Editing a nanobody against archaeal ribosomal protein uL6

A surface of exposed strands and loops is a mixed chemical problem: backbone groups and polar side chains give up water when covered and need new hydrogen-bond partners, while the nonpolar patches between them need a close fit. The target here is large ribosomal subunit protein uL6 from Candidatus Altarchaeota, possibly a single domain of it, and the binder is a nanobody. All structures and outcomes below are computational estimates, not measurements.

Target sequence: MEKKRELEIEVPEGVEVEIVDNQVIVKNDSGQVTRKFSSFHVDMEKKDNRIILSSKASNKRVKSLVGTARGDLSNMIKGVTEGVSYKLKILYSHFPMNVKVQGQNVIIENFIGEKYPRKSRILDGVNVEINGQDITVSGIDKENVAQSAANLEQATKISKLDPRVFQDGIYIVEKDGKQIS

Starting nanobody: EVQLVESGGGLVEAGGSLRLSCVASGLTLSNYIMAWFRQVPGQEREFVSHIFGSGRITYYADSVKGRFTISRDNAKNAMYLQMNELKPDDTAVYYCAAGKIRAGTASDPSSMAFWGQGTQVTVSS

Co-folded model of the target and the binder:
């Protein structure tokens, strides 16, 4: 059996991290983000300006969960300090889509000529901006931003048609400044 | 009492530059999306730009992209709009606004909770 895994992450000034049972709360002036973690497999301990993450077991699966938890905590800290922004592209050939924000939904009209609009839910704390064929999805909670962007892709999935003929849809083209190939 | 106060407007020749300021009292700007809107008499308010509390995420209307730069200074509880390469079509009353990040769009004026009284920008040809 190999040794247990231990990782640490530095908490920047102005950011507060609270650990309560199976939840981590990361907050600053701009807001807060909450996420559950596996308290059965991962210990989190606040030490001065750092969070120490350690595995409760030595097997590879539990040790990999420590890496995942550190990544998630890093994303939460980055979200409250810098924000998160995804970019999407509206693609169509013959049926121009009309895409607009209405309340807490994105309404997608005339997708491949469909008479009934499609809807995509915007999660709490997520801002959506639509300009021509460009969509920007942004917020401080990376999970909610990513899910709201994924909802847009899912809303325009074509399951019953030949994909070589129908490539219309809304597609994520950039995640937090990184292009998607 | 919440107040947003714009300043920096004025008369400028086409191609010129102006810098607008918005200073807040009665609220902490870092908790808000801050935005600039503009209005020509007889028309609805038009979205110009917004900026998140951190200052790292910004968004611009197509008509001003590349020419205008939004920024904020949370220590001074202030927001700015640097306007370069001004055109006569930029003539309007410019409003500072603040709203919370909610599910929806910040380019809709109805998403804003607080408004300044506006500052006139006039661009002559």
């Amino acid at each position: 059996m190999e040794k247990k895994r231990e990782l640490e992450i530095e908490v920047p000034e102005g950011v507060e991290v609270e650990i309560v049972d199976n939840q981590v709360i990361v907050k600053n002036d701009s807001g807060q983000v909450t996420r559950k973690f596996s308290s059965f497999h991962v210990d989190m301990e606040k030490k001065d300006n750092r969070i120490i993450l350690s595995s409760k077991a030595s097997n590879k699966r539990v040790k990999s969960l420590v890496g995942t938890a550190r990544g998630d905590l890093s994303n939460m800290i980055k979200g409250v300090t810098e924000g998160v922004s995804y970019k999407l592209k509206i693609l169509y050939s013959h049926f121009p889509m009309n895409v607009k924000v209405q309340g807490q939904n994105v309404i997608i009209e005339n997708f491949i000529g469909e008479k009934y609009p499609r809807k995509s839910r915007i999660l709490d704390g997520v801002n959506v901006e639509i300009n021509g064929q460009d969509i920007t999805v942004s917020g401080i909670d990376k999970e909610n931003v990513a899910q709201s962007a994924a909802n847009l892709e899912q809303a325009t999935k074509i399951s019953k048609l030949d994909p070589r003929v129908f490539q219309d849809g809304i597609y994520i083209v950039e995640k937090d400044g990184k292009q998607i190939s | 009492e919440v107040q947003l106060v714009e300043s920096g407007g004025g008369l400028v020749e086409a191609g010129g530059s102006l810098r607008l300021s918005c200073v807040a009292s009665g609220l902490t700007l870092s908790n808000y999306i801050m935005a600039w809107f503009r209005q020509v008499p007889g028309q609805e308010r038009e979205f110009v730009s917004h900026i998140f509390g951190s200052g790292r995420i910004t968004y611009y209307a197509d008509s001003v992209k590349g020419r205008f730069t939004i920024s904020r200074d949370n220590a001074k509880n202030a927001m700015y709009l640097q306007m370069n390469e001004l055109k006569p079509d930029d003539t309007a009353v410019y409003y500072c606004a603040a709203g919370k990040i909610r599910a929806g769009t910040a380019s809709d004026p109805s998403s804003m909770a607080f408004w300044g009284q506006g500052t006139q920008v006039t661009v002559s040809s």

Numbering runs sequentially along each chain, with no antibody scheme applied. Edits are always to the binder, and each variant is compared with the incumbent, the best design so far.

1. R102->T replaces a CDR3 arginine that only grazes target G125, V126 and N127. The variant scores about level with the starting design, which remains the incumbent. Threonine grazes the same residues, and binder S54 loses its contacts with target E82. The long, charged side chain appears dispensable.

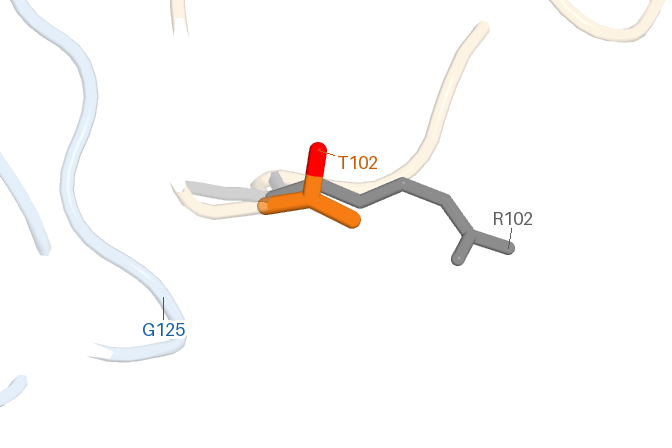
R102->T near target G125, with the old side chain gray, the new one orange and the target blue. Each close-up shows one of several predicted models, with close polar atoms joined by dashes; the text counts only contacts that most of the models share.

2. I101->L + R102->T pairs that threonine with an edit to the CDR3 isoleucine resting on target G125. The result is a predicted gain, and both edits are carried forward. L101 lightly brushes target G125, N127, G139 and I140, while binder S54 again lets go of target E82. Since R102->T alone is neutral, leucine probably makes the difference, though its looser contacts do not show why.

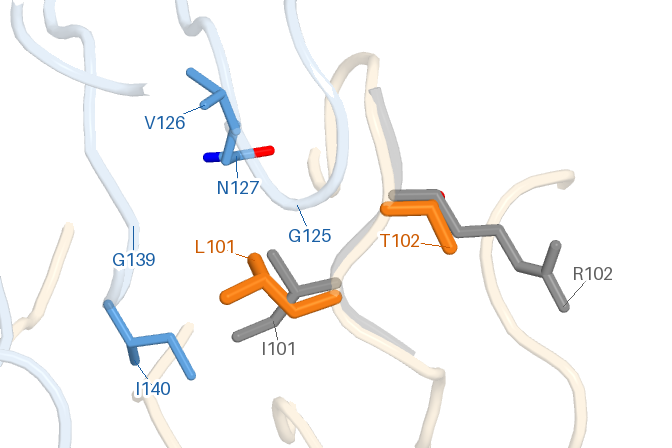
I101->L + R102->T beside target G125, V126, N127, G139 and I140.

3. T102->S + A103->G trims two CDR3 side chains: the threonine skims target G125 to N127, and the alanine sits against target Q104 and I122. This variant scores below the incumbent. S102 gains hydrogen bonds to target Q104 and binder H50 to target N127 and E129, but G103 makes only glancing contacts and binder Y59 leaves target T136. Lost packing and a floppier loop may outweigh the new bonds.

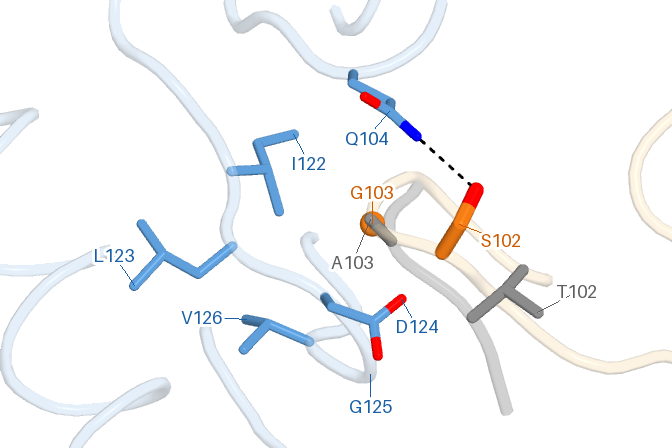
T102->S + A103->G with target Q104 and I122 through V126.

4. I57->F + T105->L alters a CDR2 isoleucine lying on target G83 and a CDR3 threonine that touches target V101 and hydrogen-bonds to E129 and the V128 backbone. The predicted loss is large, with no reliable binding geometry. Leucine lacks threonine's hydroxyl and phenylalanine may crowd the surface, so either edit could be responsible.

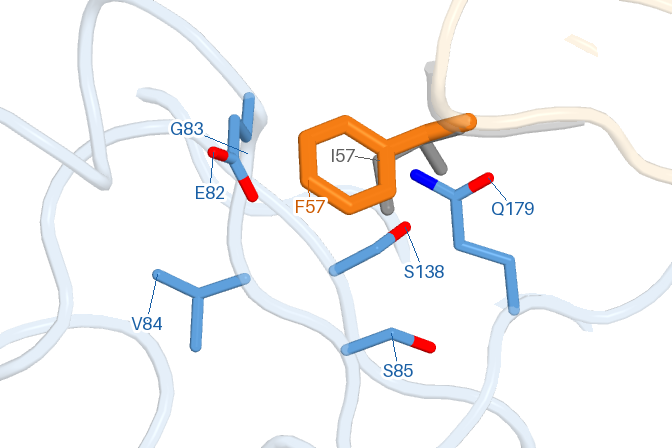
I57->F beside target E82, G83, V84, S85 and S138.

5. L29->F changes a CDR1 leucine that has no persistent contact with the target. The edit is predicted to stabilize the complex and joins the incumbent. F29 also stays off the target, but binder L101 now settles against target G125. The effect is presumably indirect, perhaps through firmer packing within the nanobody that positions its loops.

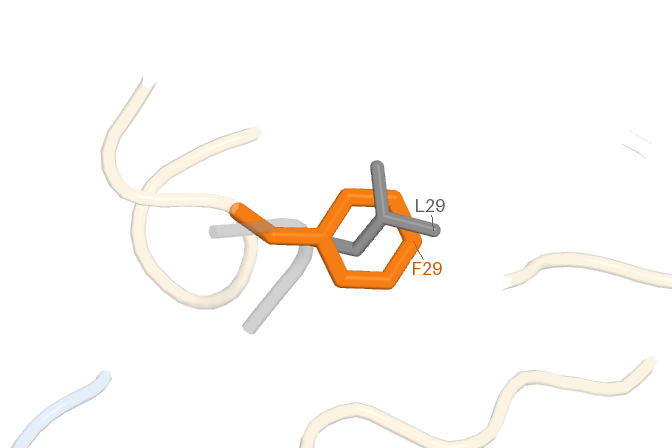
L29->F, with no target residue close enough to draw.

6. A106->E + S107->A edits two CDR3 residues. The alanine's backbone hydrogen-bonds to target N127 and E129, and the serine bonds to E129 through both backbone and side chain. The variant is expected to be a much weaker binder and cannot be placed with confidence. Adding a carboxylate near target E129 while removing its hydroxyl partner is a plausible cause, though the two effects are not separated.

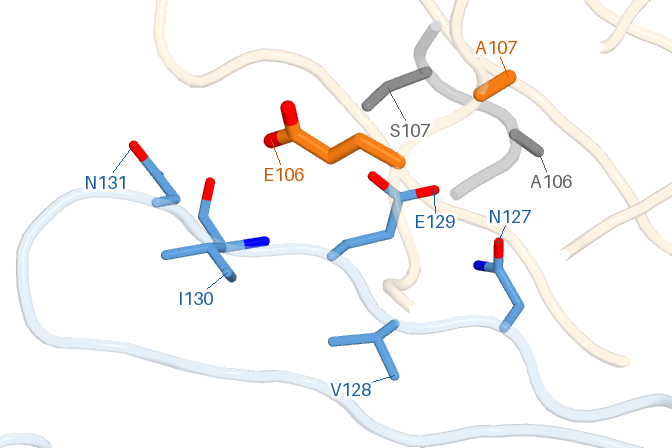
A106->E + S107->A along target N127 through N131.

7. S30->G + L101->P replaces a CDR1 serine that packs against target D29 and hydrogen-bonds to D29 and S30, along with the CDR3 leucine on target G125. The pair is predicted to destabilize the complex. Both new residues merely brush the old partners, and added contacts with target N127 and V84 do not compensate. The lost CDR1 bonds, proline's constraint on CDR3, or both may be to blame.

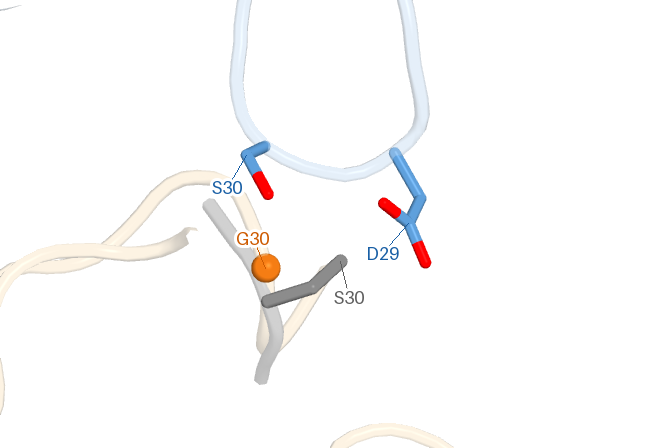
S30->G beside target D29 and S30.

8. A103->T + G104->N enlarges the CDR3 alanine against target Q104 and I122 and the glycine that pairs, backbone to backbone, with target V126 and V128. The variant scores far below the incumbent, and no dependable pose emerges. Such close main-chain pairing probably leaves little room for added bulk, though neither edit can be singled out.

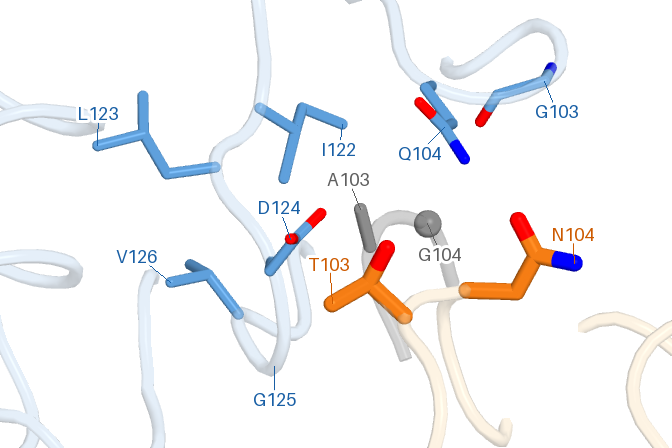
A103->T + G104->N with target G103, Q104 and I122 through V126.

9. T102->F + S107->T changes the CDR3 threonine at the fringe of target G125 to N127 and the serine bonded to target E129. A large predicted loss follows, leaving the docking uncertain. Threonine retains a hydroxyl, but its extra methyl could misalign it. Alternatively, the rigid ring at 102 may not fit where flexible arginine does.

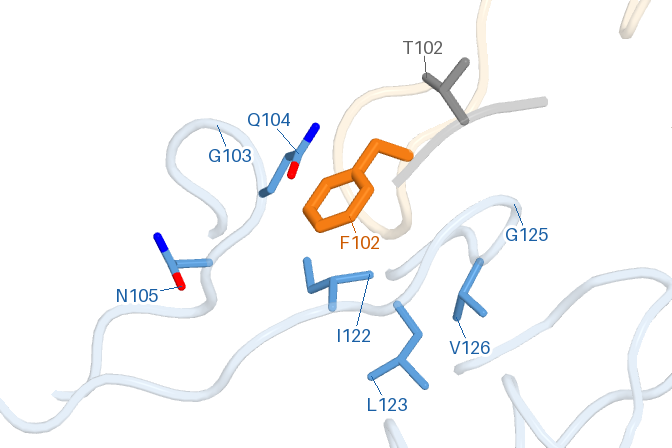
T102->F near target Q104, I122, G125 and V126.

10. F52->H swaps the CDR2 ring that covers target S138 and G139. The variant is expected to be a weaker binder. Histidine keeps the S138 contact but loses G139, even as binder I57 and L101 pick up contacts. A larger, less polar ring likely suits this patch better, since glycine exposes flat backbone to lie against.

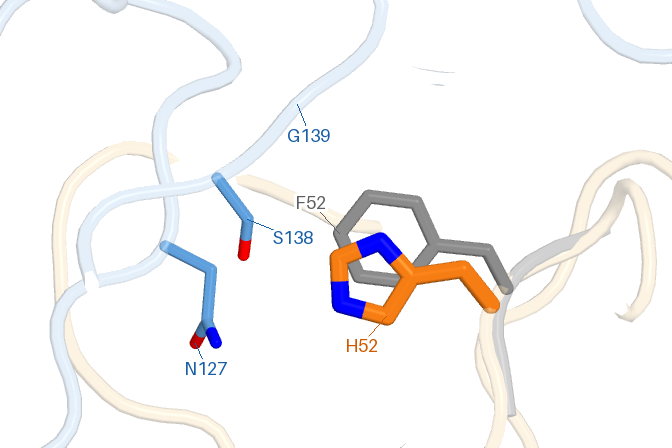
F52->H beside target N127, S138 and G139.

11. L101->I + G104->N restores the original isoleucine in place of the leucine on target G125 and replaces the glycine paired with target V126 and V128. This is predicted to destabilize the complex severely, and no trustworthy pose remains. Isoleucine docks in the starting design, so suspicion falls on the asparagine shared with variant 8.

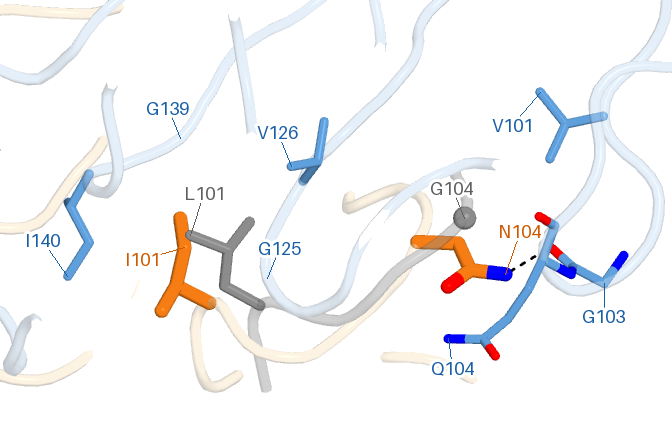
L101->I + G104->N with target V101, Q104, G125, V126, G139 and I140.

12. Y59->K replaces the CDR2 tyrosine lying across target E129 and T136. It scores far below the incumbent, without a settled binding mode. Although lysine could in principle pair with the glutamate, the site seems to need the broad face of a ring more than an opposite charge.

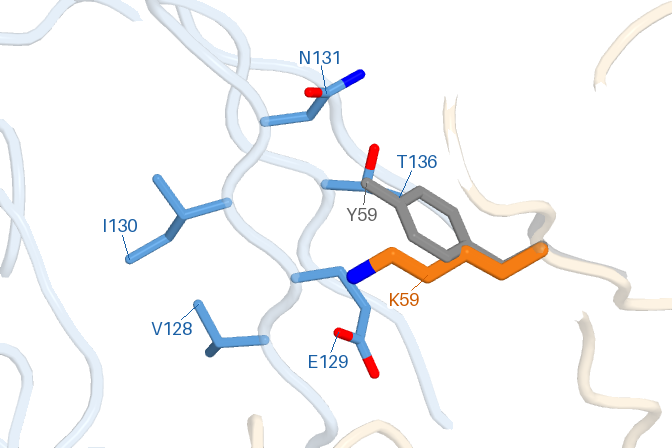
Y59->K beside target V128 through N131 and T136.

13. S30->A + S54->G removes two hydroxyls, from the CDR1 serine bonded to target D29 and S30 and from a CDR2 serine that skims target S30, V80 and T81. The outcome is a predicted loss. A30 still rests on target D29 but makes no hydrogen bonds, and G54 only brushes target S30. Together with variant 7, this suggests the CDR1 bonds matter, though neither variant isolates them.

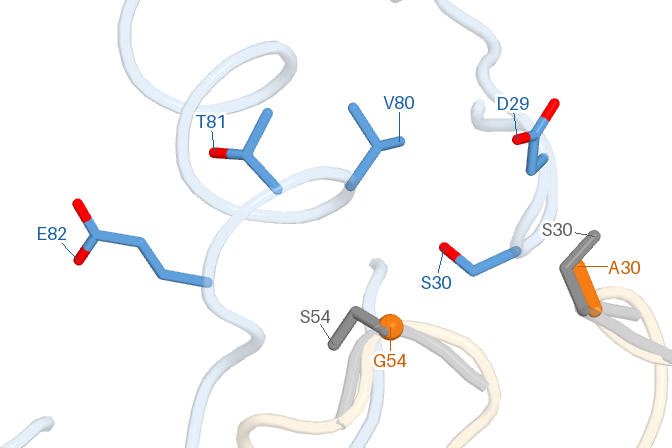
S30->A + S54->G with target D29, S30, V80, T81 and E82.

14. G104->D is a lone edit to the CDR3 glycine whose backbone pairs with target V126 and V128. A much weaker binder is expected, and the complex has no credible pose. As with asparagine, the likely trouble is a side chain where there is no space, or a backbone shape that only glycine adopts easily.

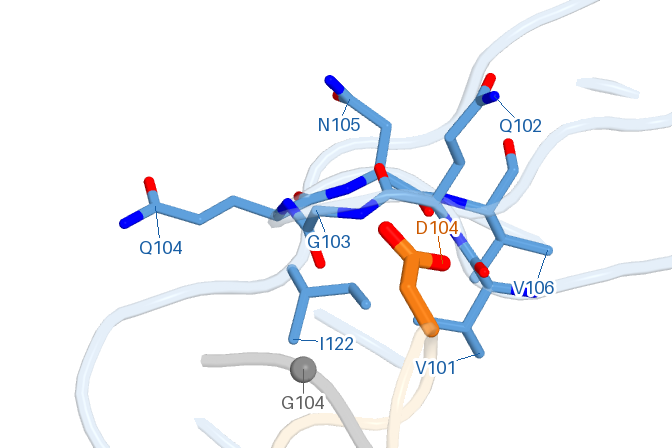
G104->D beside target V101 through V106 and I122.

15. T105->N changes the CDR3 threonine that contacts target V101 and bonds to V128 and E129. The predicted loss is large, and the nanobody's placement becomes unreliable. Polar asparagine fares poorly, as does the leucine-bearing variant 4, so the position probably needs threonine's compact combination of a methyl for packing and a hydroxyl for bonding.

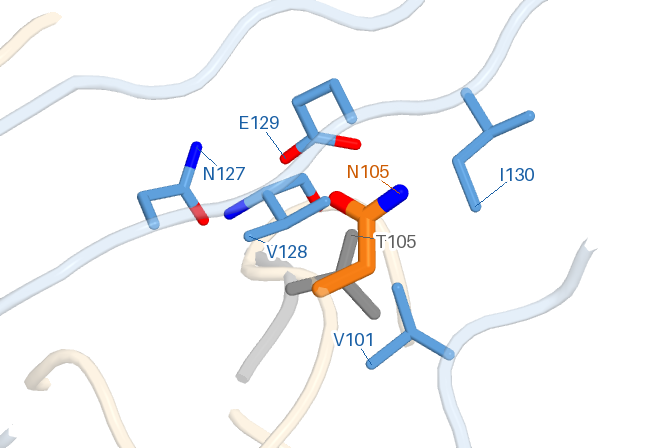
T105->N with target V101 and N127 through I130.

16. H50->K replaces the CDR2 histidine packed against target E129. The edit is predicted to destabilize the complex sharply, with no convincing docked arrangement. Lysine again brings no benefit near this glutamate, perhaps because a long, flexible cation is costly to bury and disturbs the existing hydrogen bonds.

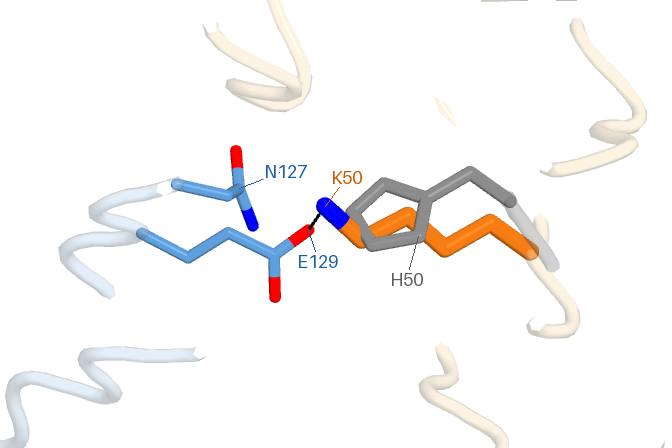
H50->K beside target N127 and E129.

17. S107->N edits the CDR3 serine that holds target E129 by backbone and side chain. The variant scores far below the incumbent and yields no dependable pose. Given the variants carrying alanine and threonine here, the inference is that both the hydroxyl and its small size matter.

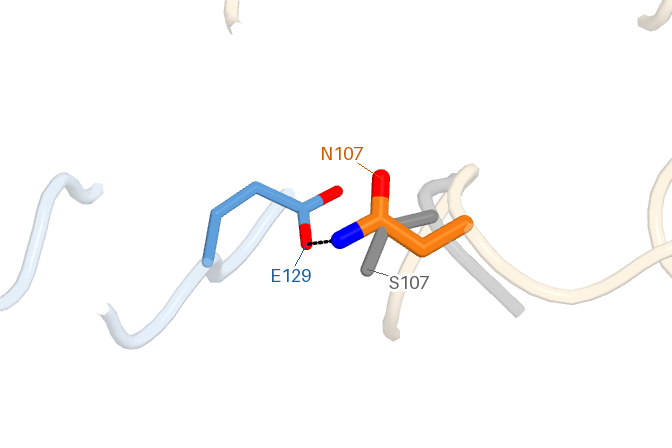
S107->N beside target E129.

18. A106->S adds a hydroxyl to the CDR3 alanine whose backbone bonds to target N127 and E129. The predicted effect is neutral, and the incumbent stays. S106 bonds to target E129 through backbone and side chain, and binder G104 takes over the bond to N127. However, binder S107 loses its backbone bond to E129 and L101 loosens from target G125, so gains and losses appear to cancel.

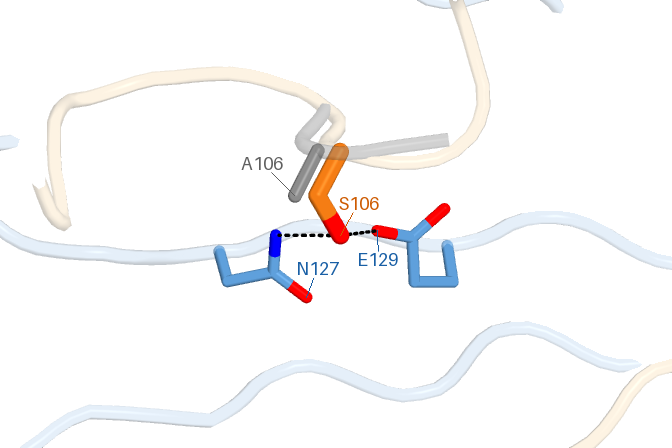
A106->S beside target N127 and E129.

The best design overall is variant 5, carrying L29->F + I101->L + R102->T. It is expected to be a stronger binder than the start, and its interface is predicted with confidence.

Final nanobody: EVQLVESGGGLVEAGGSLRLSCVASGLTFSNYIMAWFRQVPGQEREFVSHIFGSGRITYYADSVKGRFTISRDNAKNAMYLQMNELKPDDTAVYYCAAGKLTAGTASDPSSMAFWGQGTQVTVSS

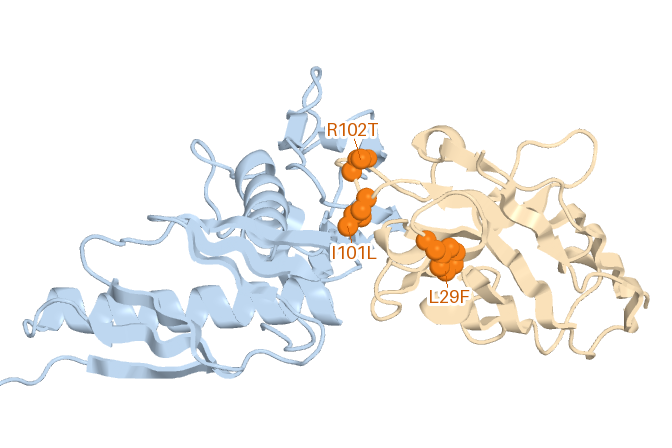
The final complex, with the target pale blue, the binder pale orange and side chains that differ from the start as orange spheres.

The predictions favor a binder that lays small CDR3 residues along target V126 to E129: glycine at 104 for backbone pairing, threonine at 105, alanine or serine at 106, and serine at 107. In CDR2 they favor rings, with H50 and Y59 against target E129 and F52 over target S138 and G139. Binder A103 and S30 also look worth keeping, although that evidence comes only from paired edits.

The predicted gains lie outside this core, in leucine at the interface edge at 101, alongside T102, and phenylalanine away from the target at 29. The predictions disfavor any side chain at 104, amides at 105 or 107, a more polar ring at 52, and lysine in place of the rings that meet target E129.